Q: The target is a DUF7668 domain-containing protein from Stenotrophomonas.

Target sequence: MVRKDLHNETAVDDAFRPTLTWMADEIAAGRAPRASNVRLRTADTWDVIVDIVEDYGETLVSLPEAAWATSVSHWMGGHWHVLVDLYTAAEGQSDLVMDVSIAETEAGFEYILHLVYVP

Starting nanobody, with both chains numbered sequentially: QVQLVESGGGLVQAGGSLRLSCAASGFKLGFPLMGWYRQAPGKQRELVAAIMADGITNYGDSVKGRFTISRGNAKNTVYLQMNSLSVEDTAVYYCARNTDYDYDPDDPDSMDYWGQGTQVTVSS

In silico complex, binder last:
Amino acid sequence: MVRKDLHNETAVDDAFRPTLTWMADEIAAGRAPRASNVRLRTADTWDVIVDIVEDYGETLVSLPEAAWATSVSHWMGGHWHVLVDLYTAAEGQSDLVMDVSIAETEAGFEYILHLVYVP
Amino acid sequence: QVQLVESGGGLVQAGGSLRLSCAASGFKLGFPLMGWYRQAPGKQRELVAAIMADGITNYGDSVKGRFTISRGNAKNTVYLQMNSLSVEDTAVYYCARNTDYDYDPDDPDSMDYWGQGTQVTVSS
């Protein structure tokens, strides 16, 4: 059962990590992460992410296990809001986060990619 | 807990300038929207300026052309440059944020977190 704590940010629950890793890896490969349970917030979201990542100027890499030591989750009363720290070849941990909301469904979880940006 | 700390308020003569700063600390939350709202005595809180993570800005009608919002070099920091101030700009200025993308910058009730406010007083 995934923790629901309105008052504290928490580590990203293990249940979310496989899908979030896949999403981050798709972004690093230059592909929009779309699946039956993963969607982007709007039709323009991917184009905005591409522009921000290009403007950032470093090359994203596959998400390492170390990302979970610093990535965070916060229960918003109806969904989780998750920030995944992204990694680049030049920096290791970058200033970029992958911003995702996660809601429970009958079949598991739905993931909505909101943006990749420097917070 | 998230804390928003405003600074830069004070007393200024009409026609003058002030620069407000807001820094967020506490939780590591994403801040897709940061902004400034103000409340004059007896009035409702109103949008002054907001900036999105992608750089898009929104301004209240009465401040367009005089005020400029920007994100700082430090994470989770925004500035409000206020030029050509008039007595009608006298208010408490609040930094605000939203961590959810389901919001309306023109509606203060859509904001998640608020600072304590900083007084700006414009004398004639």
């Amino acid at each position: 059962m995934v923790r629901k704590d309105l008052h504290n940010e928490t580590a990203v629950d293990d249940a979310f990590r496989p899908t979030l890793t896949w999403m981050a890896d798709e972004i690093a490969a230059g592909r929009a992460p779309r699946a039956s349970n993963v969607r982007l917030r709007t039709a323009d979201t991917w184009d905005v992410i591409v522009d921000i990542v290009e403007d950032y100027g470093e090359t994203l890499v596959s998400l390492p296990e170390a990302a979970w030591a610093t990535s965070v989750s916060h229960w918003m009363g109806g969904h989780w809001h998750v920030l995944v720290d992204l990694y680049t070849a030049a920096e290791g941990q970058s200033d970029l986060v992958m911003d995702v909301s996660i809601a429970e469904t009958e079949a598991g979880f739905e993931y909505i990619l909101h943006l990749v940006y420097v917070p | 807990q998230v804390q928003l700390v405003e600074s830069g308020g004070g007393l200024v003569q009409a026609g003058g300038s002030l620069r407000l700063s807001c820094a967020a600390s506490g939780f590591k939350l994403g801040f897709p929207l940061m902004g400034w709202y103000r409340q004059a005595p007896g009035k409702q809180r109103e949008l002054v300026a907001a900036i999105m993570a992608d750089g898009i800005t929104n301004y209240g009608d009465s401040v367009k052309g005089r005020f400029t919002i920007s994100r700082g070099n430090a994470k989770n920091t925004v500035y409000l440059q206020m030029n050509s101030l008039s007595v009608e700009d006298t208010a408490v200025y609040y930094c605000a944020r939203n961590t959810d993308y389901d919001y309306d910058p023109d509606d203060p009730d859509s904001m998640d977190y608020w600072g304590q406010g900083t007084q700006v007083t414009v004398s004639s």

A: Every structure and outcome here is a computed prediction, with no laboratory measurement behind it.

Q: What happens with Lys28→Asn and Gly30→His together in the binder's CDR1?

A: Lys28 forms a salt bridge with target Asp85, lies against Val72, and makes backbone-mediated hydrogen bonds with Glu9 and Thr70. Gly30 grazes target His81, Leu83, Asp99, Tyr117 and Pro119. Computed binding goes down, and the variant cannot be placed reliably on the target. Losing the charge or crowding position 30 could each be responsible.

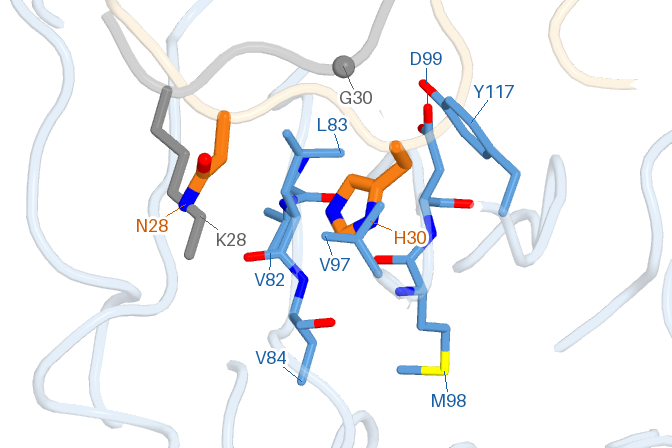
Lys28→Asn and Gly30→His overlaid on the earlier pose, with old side chains gray, new ones orange, and target residues including Leu83, Asp99 and Tyr117 blue. In every panel, a dashed line is a polar contact in that particular model; a bond that most other predictions lack is treated as absent in the text.

Q: What about Pro32→Thr in the same loop?

A: Pro32 only brushes target Tyr117. Predicted affinity falls relative to the start, with no dependable pose to inspect. Proline restricts the backbone, so it may matter by holding CDR1 in shape.

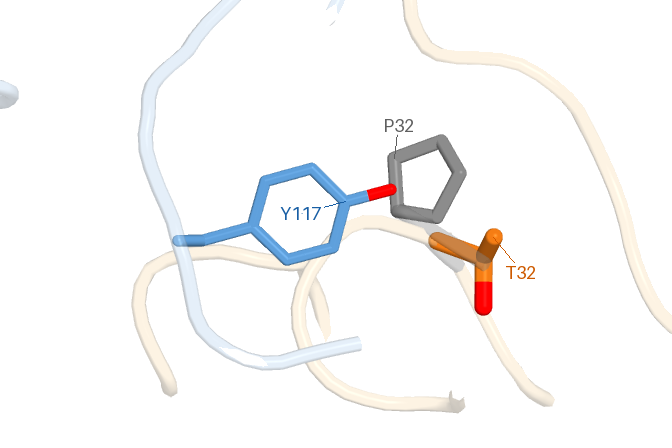
Pro32→Thr overlaid on the earlier pose, beside target Tyr117.

Q: How does Tyr101→Leu in CDR3 fare?

A: Tyr101 rests against target Arg41, Asp99 and His114. The substitution is predicted to be harmful, so the start remains the best design so far. The new contacts are uncertain, but a smaller, branched side chain probably covers this patch less well than a flat ring.

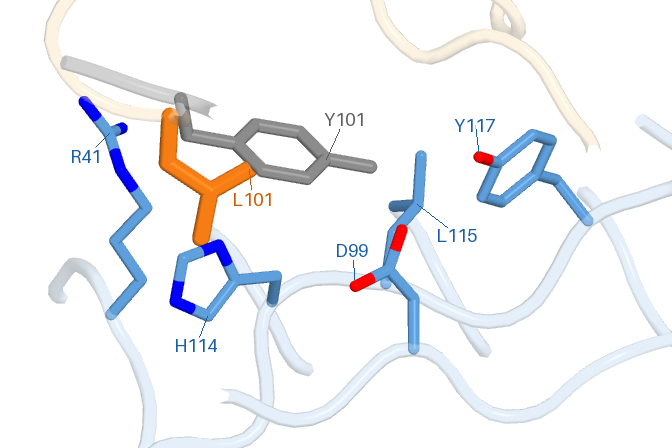
Tyr101→Leu overlaid on the earlier pose, near target Arg41, Asp99 and His114.

Q: And Tyr101→Trp?

A: This replaces the same ring against target Arg41, Asp99 and His114. Predicted affinity rises sharply, making this the best design so far. Trp101 keeps those partners, reaches target Leu115 and Tyr117, and hydrogen-bonds to His114. The patch seems to reward a broad aromatic surface, which fits the order of tryptophan above tyrosine above leucine.

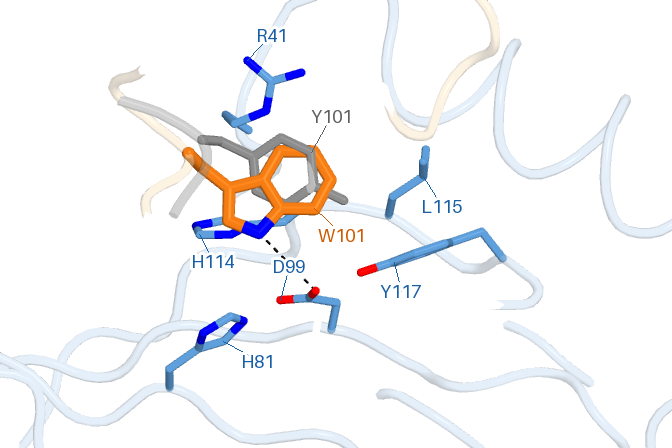
Tyr101→Trp among target Arg41, Asp99, His114, Leu115 and Tyr117.

Q: With Trp101 carried forward, what does Thr99→Leu do?

A: Thr99, also in CDR3, makes only slight contact with target Met76 and His81. Computed binding goes down, so threonine stays. Leu99 settles against Met76 and makes a backbone hydrogen bond to His81, but the hydrogen bonds from binder Lys28 to target Thr70 and from binder Trp101 to target His114 disappear. Accommodating leucine may disturb more valuable interactions elsewhere.

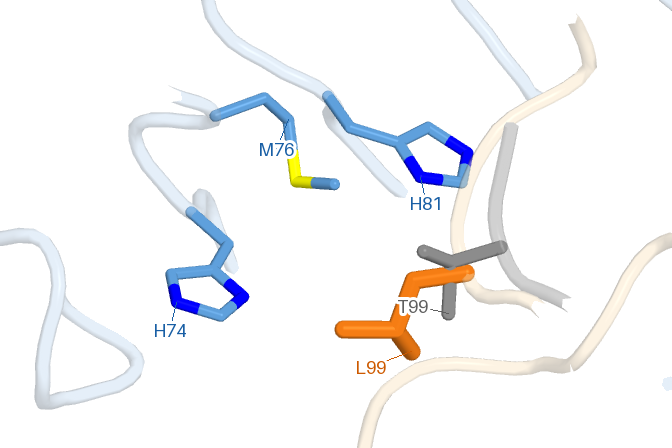
Thr99→Leu with target His74, Met76 and His81.

Q: What comes of Asp54→Trp in CDR2?

A: Asp54 sits just within reach of target Val48 and Leu115. Predicted affinity falls steeply, and no reliable binding arrangement emerges. Those neighbours are hydrophobic, but there may be too little room for tryptophan, or aspartate may support the turn of the loop.

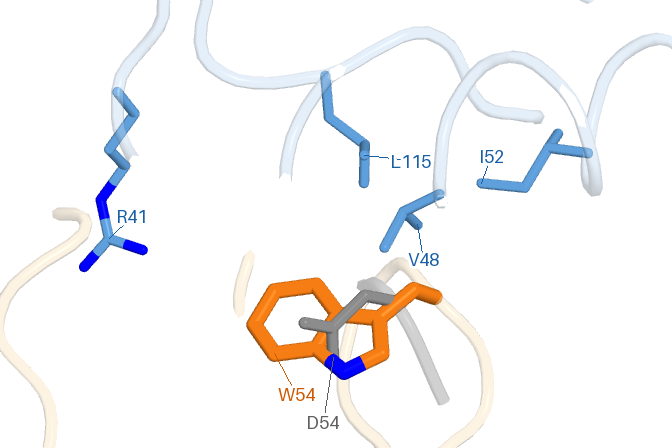
Asp54→Trp with target Arg41, Val48, Ile52 and Leu115.

Q: How about Lys28→Arg?

A: In the best design so far, Lys28 pairs with target Asp85, touches Val72, and has backbone-mediated hydrogen bonds with Glu9, Thr70 and His74. Computed binding goes up, and the substitution is kept. Arg28 makes the same contacts, so they do not explain the gain. Its broader charged group may engage target Asp85 and the Thr70 backbone with better geometry.

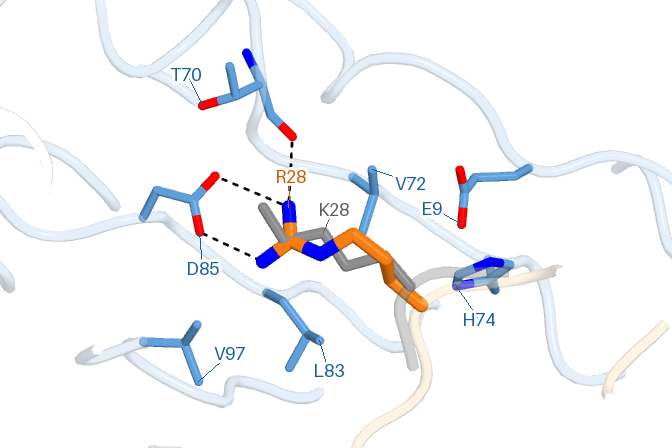
Lys28→Arg among target Glu9, Thr70, Val72, His74 and Asp85.

Q: What does Thr99→Leu do alongside Arg28?

A: Here too, Thr99 lightly touches target Met76 and His81. The substitution is predicted to be very harmful and is dropped. Leu99 again contacts Met76 and bonds through its backbone to His81, and binder Lys75 gains a salt bridge to target Asp95. However, binder Phe27 leaves target His7 and Asn8, and Arg28 loses its backbone bond to target His74. In both backgrounds, leucine appears to gain local contact at CDR1's expense.

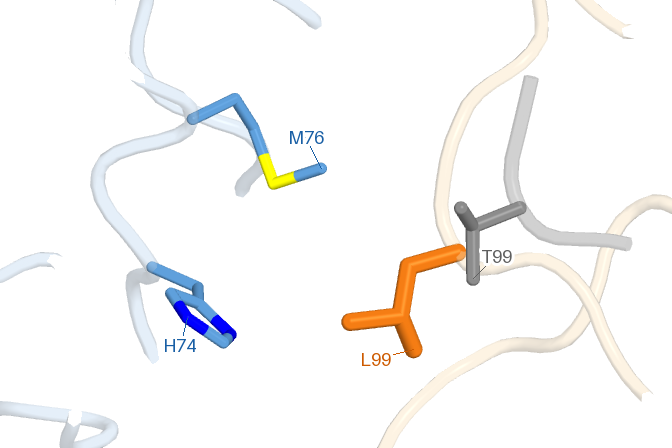
Thr99→Leu with target His74 and Met76.

Q: What is the effect of Phe27→His with Leu29→Ser?

A: In CDR1, Phe27 lies across target His7, Asn8, Glu9 and His74, and Leu29 also leans on His74. Computed binding goes down a long way. His27 retains only Glu9, while Ser29 scarcely reaches target Glu9 and Leu83. Smaller, more polar side chains probably strip away the packing around target His74, though their separate shares of the loss are unknown.

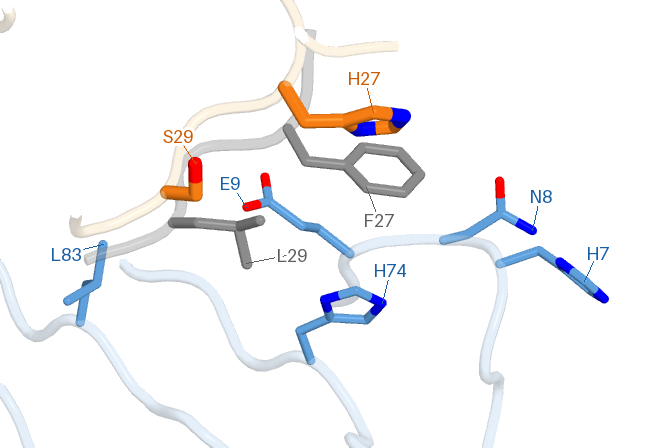
Phe27→His and Leu29→Ser with target His7, Asn8, Glu9, His74 and Leu83.

Q: And Met52→Arg in CDR2?

A: Met52 has no consistent contact with the target. The substitution is predicted to be harmless, with about the same result as the best design so far, and is not adopted. Arg52 finds no steady partner either, which may explain the tolerance. Binder Arg28 loses its backbone bond to target His74 at no apparent cost.

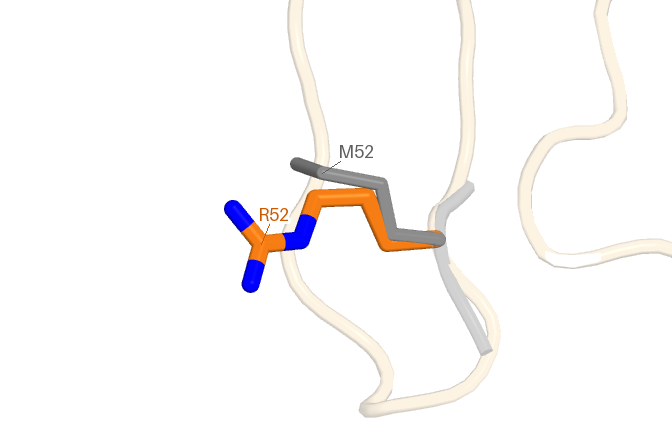
Met52→Arg, with no target residue near enough to draw.

Q: What if Met52→Arg comes with Asn98→Thr in CDR3?

A: Neither original residue touches the target steadily. Predicted affinity rises, and both substitutions enter the best design so far. The new residues also lack steady target contacts, and the bond from binder Arg28 to target His74 is again lost, so contacts offer no explanation. Since Arg52 alone changes little, Thr98 seems to make the difference, perhaps by shaping CDR3. Whether it needs Arg52 is unknown.

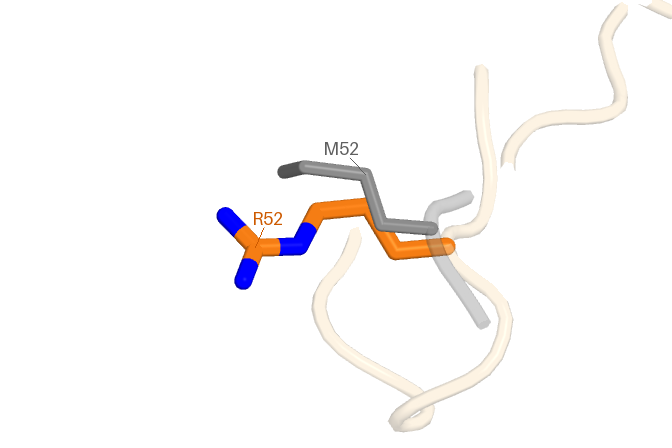
Met52→Arg in the paired variant, with no target residue near enough to draw.

Q: From there, how does Ala53→Phe in CDR2 turn out?

A: Ala53 sits against target Tyr117. There is a large fall in predicted affinity. Phe53 touches target Leu115 as well as Tyr117, but the binder shifts: its Gln1 and Val2 take up contacts with target His7, Asn8 and His74, which its Phe27 loses. The bulky ring probably pushes the nanobody out of its earlier fit.

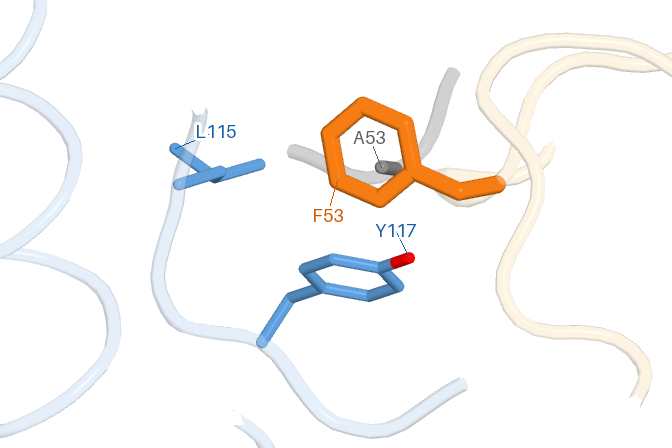
Ala53→Phe beside target Leu115 and Tyr117.

Q: And Ala53→Asn?

A: This replaces the same methyl group against target Tyr117, and computed binding goes down sharply. Asn53 still touches Tyr117, and binder Arg71 gains a hydrogen bond to the backbone of target Pro119, so the contacts show no obvious cause. With both aromatic and polar replacements faring poorly, small size seems to matter here. Alanine stays.

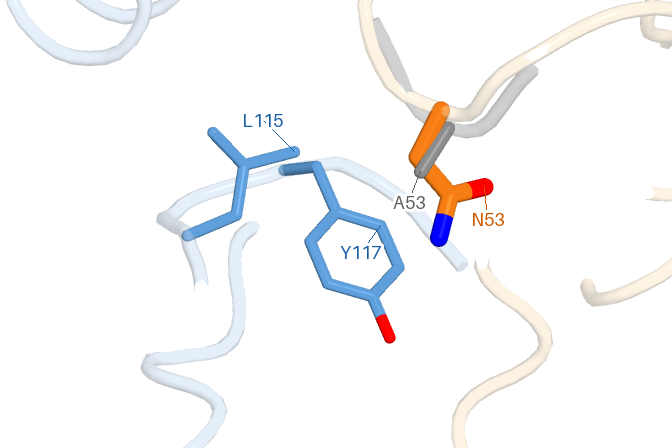
Ala53→Asn beside target Leu115 and Tyr117.

Q: What about Arg28→Tyr with Gly30→Val?

A: Arg28 holds the salt bridge to target Asp85 and contacts Glu9, Thr70 and Val72. Gly30 skims target His81, Leu83, Asp99 and Tyr117. The pair is predicted to be very harmful, leaving no trustworthy pose. Tyrosine cannot supply the positive charge and valine adds bulk close to the target, so either could contribute.

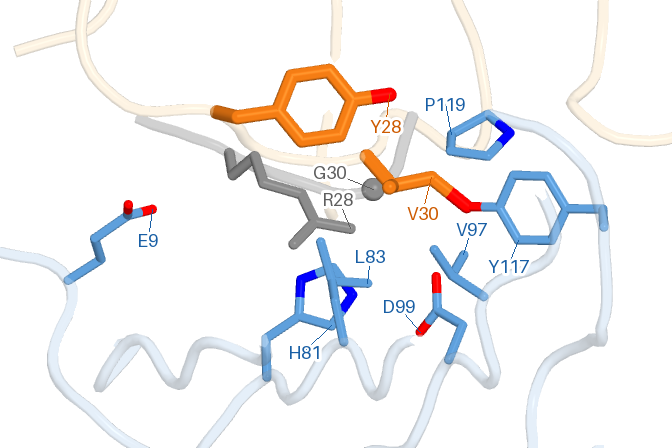
Arg28→Tyr and Gly30→Val with target residues including Glu9, His81, Leu83 and Tyr117.

Q: What does Gly30→Met do on its own?

A: Gly30 has those same light contacts with target His81, Leu83, Asp99 and Tyr117. Predicted affinity falls far below that of the best design so far, and the binder's placement becomes uncertain. Changing position 30 is therefore enough to do damage. Glycine may allow a close approach or a backbone shape that other residues prevent, which also fits the variants carrying histidine or valine here.

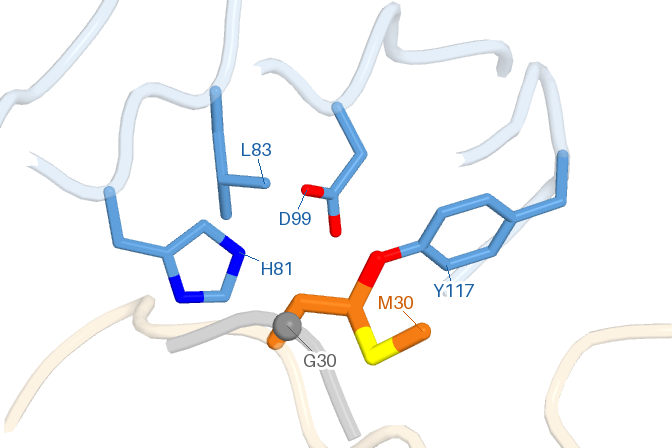
Gly30→Met with target His81, Leu83, Asp99 and Tyr117.

Q: Which design comes out best overall?

A: The one carrying Lys28→Arg, Met52→Arg, Asn98→Thr and Tyr101→Trp. Its computed binding is far above the start's, and its interface is predicted with confidence.

Its sequence is: QVQLVESGGGLVQAGGSLRLSCAASGFRLGFPLMGWYRQAPGKQRELVAAIRADGITNYGDSVKGRFTISRGNAKNTVYLQMNSLSVEDTAVYYCARTTDWDYDPDDPDSMDYWGQGTQVTVSS

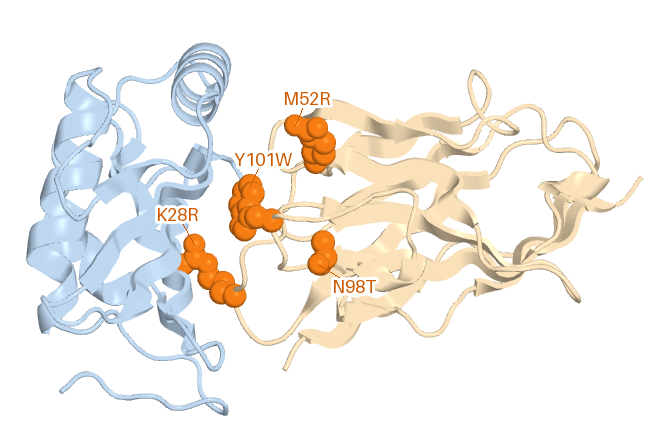
The whole final complex, with the target pale blue, the binder pale orange, and side chains that differ from the start as orange spheres.

Q: What does this target want from a binder?

A: The predictions favor an interface carried by CDR1 and position 101 of CDR3. At 101 they prefer tryptophan, a large aromatic that spans target Arg41, Asp99, His114, Leu115 and Tyr117 and can donate a hydrogen bond. At 28 they favor a positive side chain facing target Asp85, with arginine ahead of lysine. The binder's Phe27 and Leu29 together supply hydrophobic packing around target His74, and its framework Lys75 pairs with target Asp95, though no substitution tests that residue.

Around these anchors, the predictions favor keeping the binder's compact Gly30, Pro32, Ala53, Asp54 and Thr99, along with Thr98 and Arg52 as a pair that makes no steady target contact. They argue against added bulk at 30, 53 and 54, against leucine at 99 or 101, and against making 27 and 29 both polar. Extra local contact is predicted to be a poor trade when it loosens CDR1's hold on the target.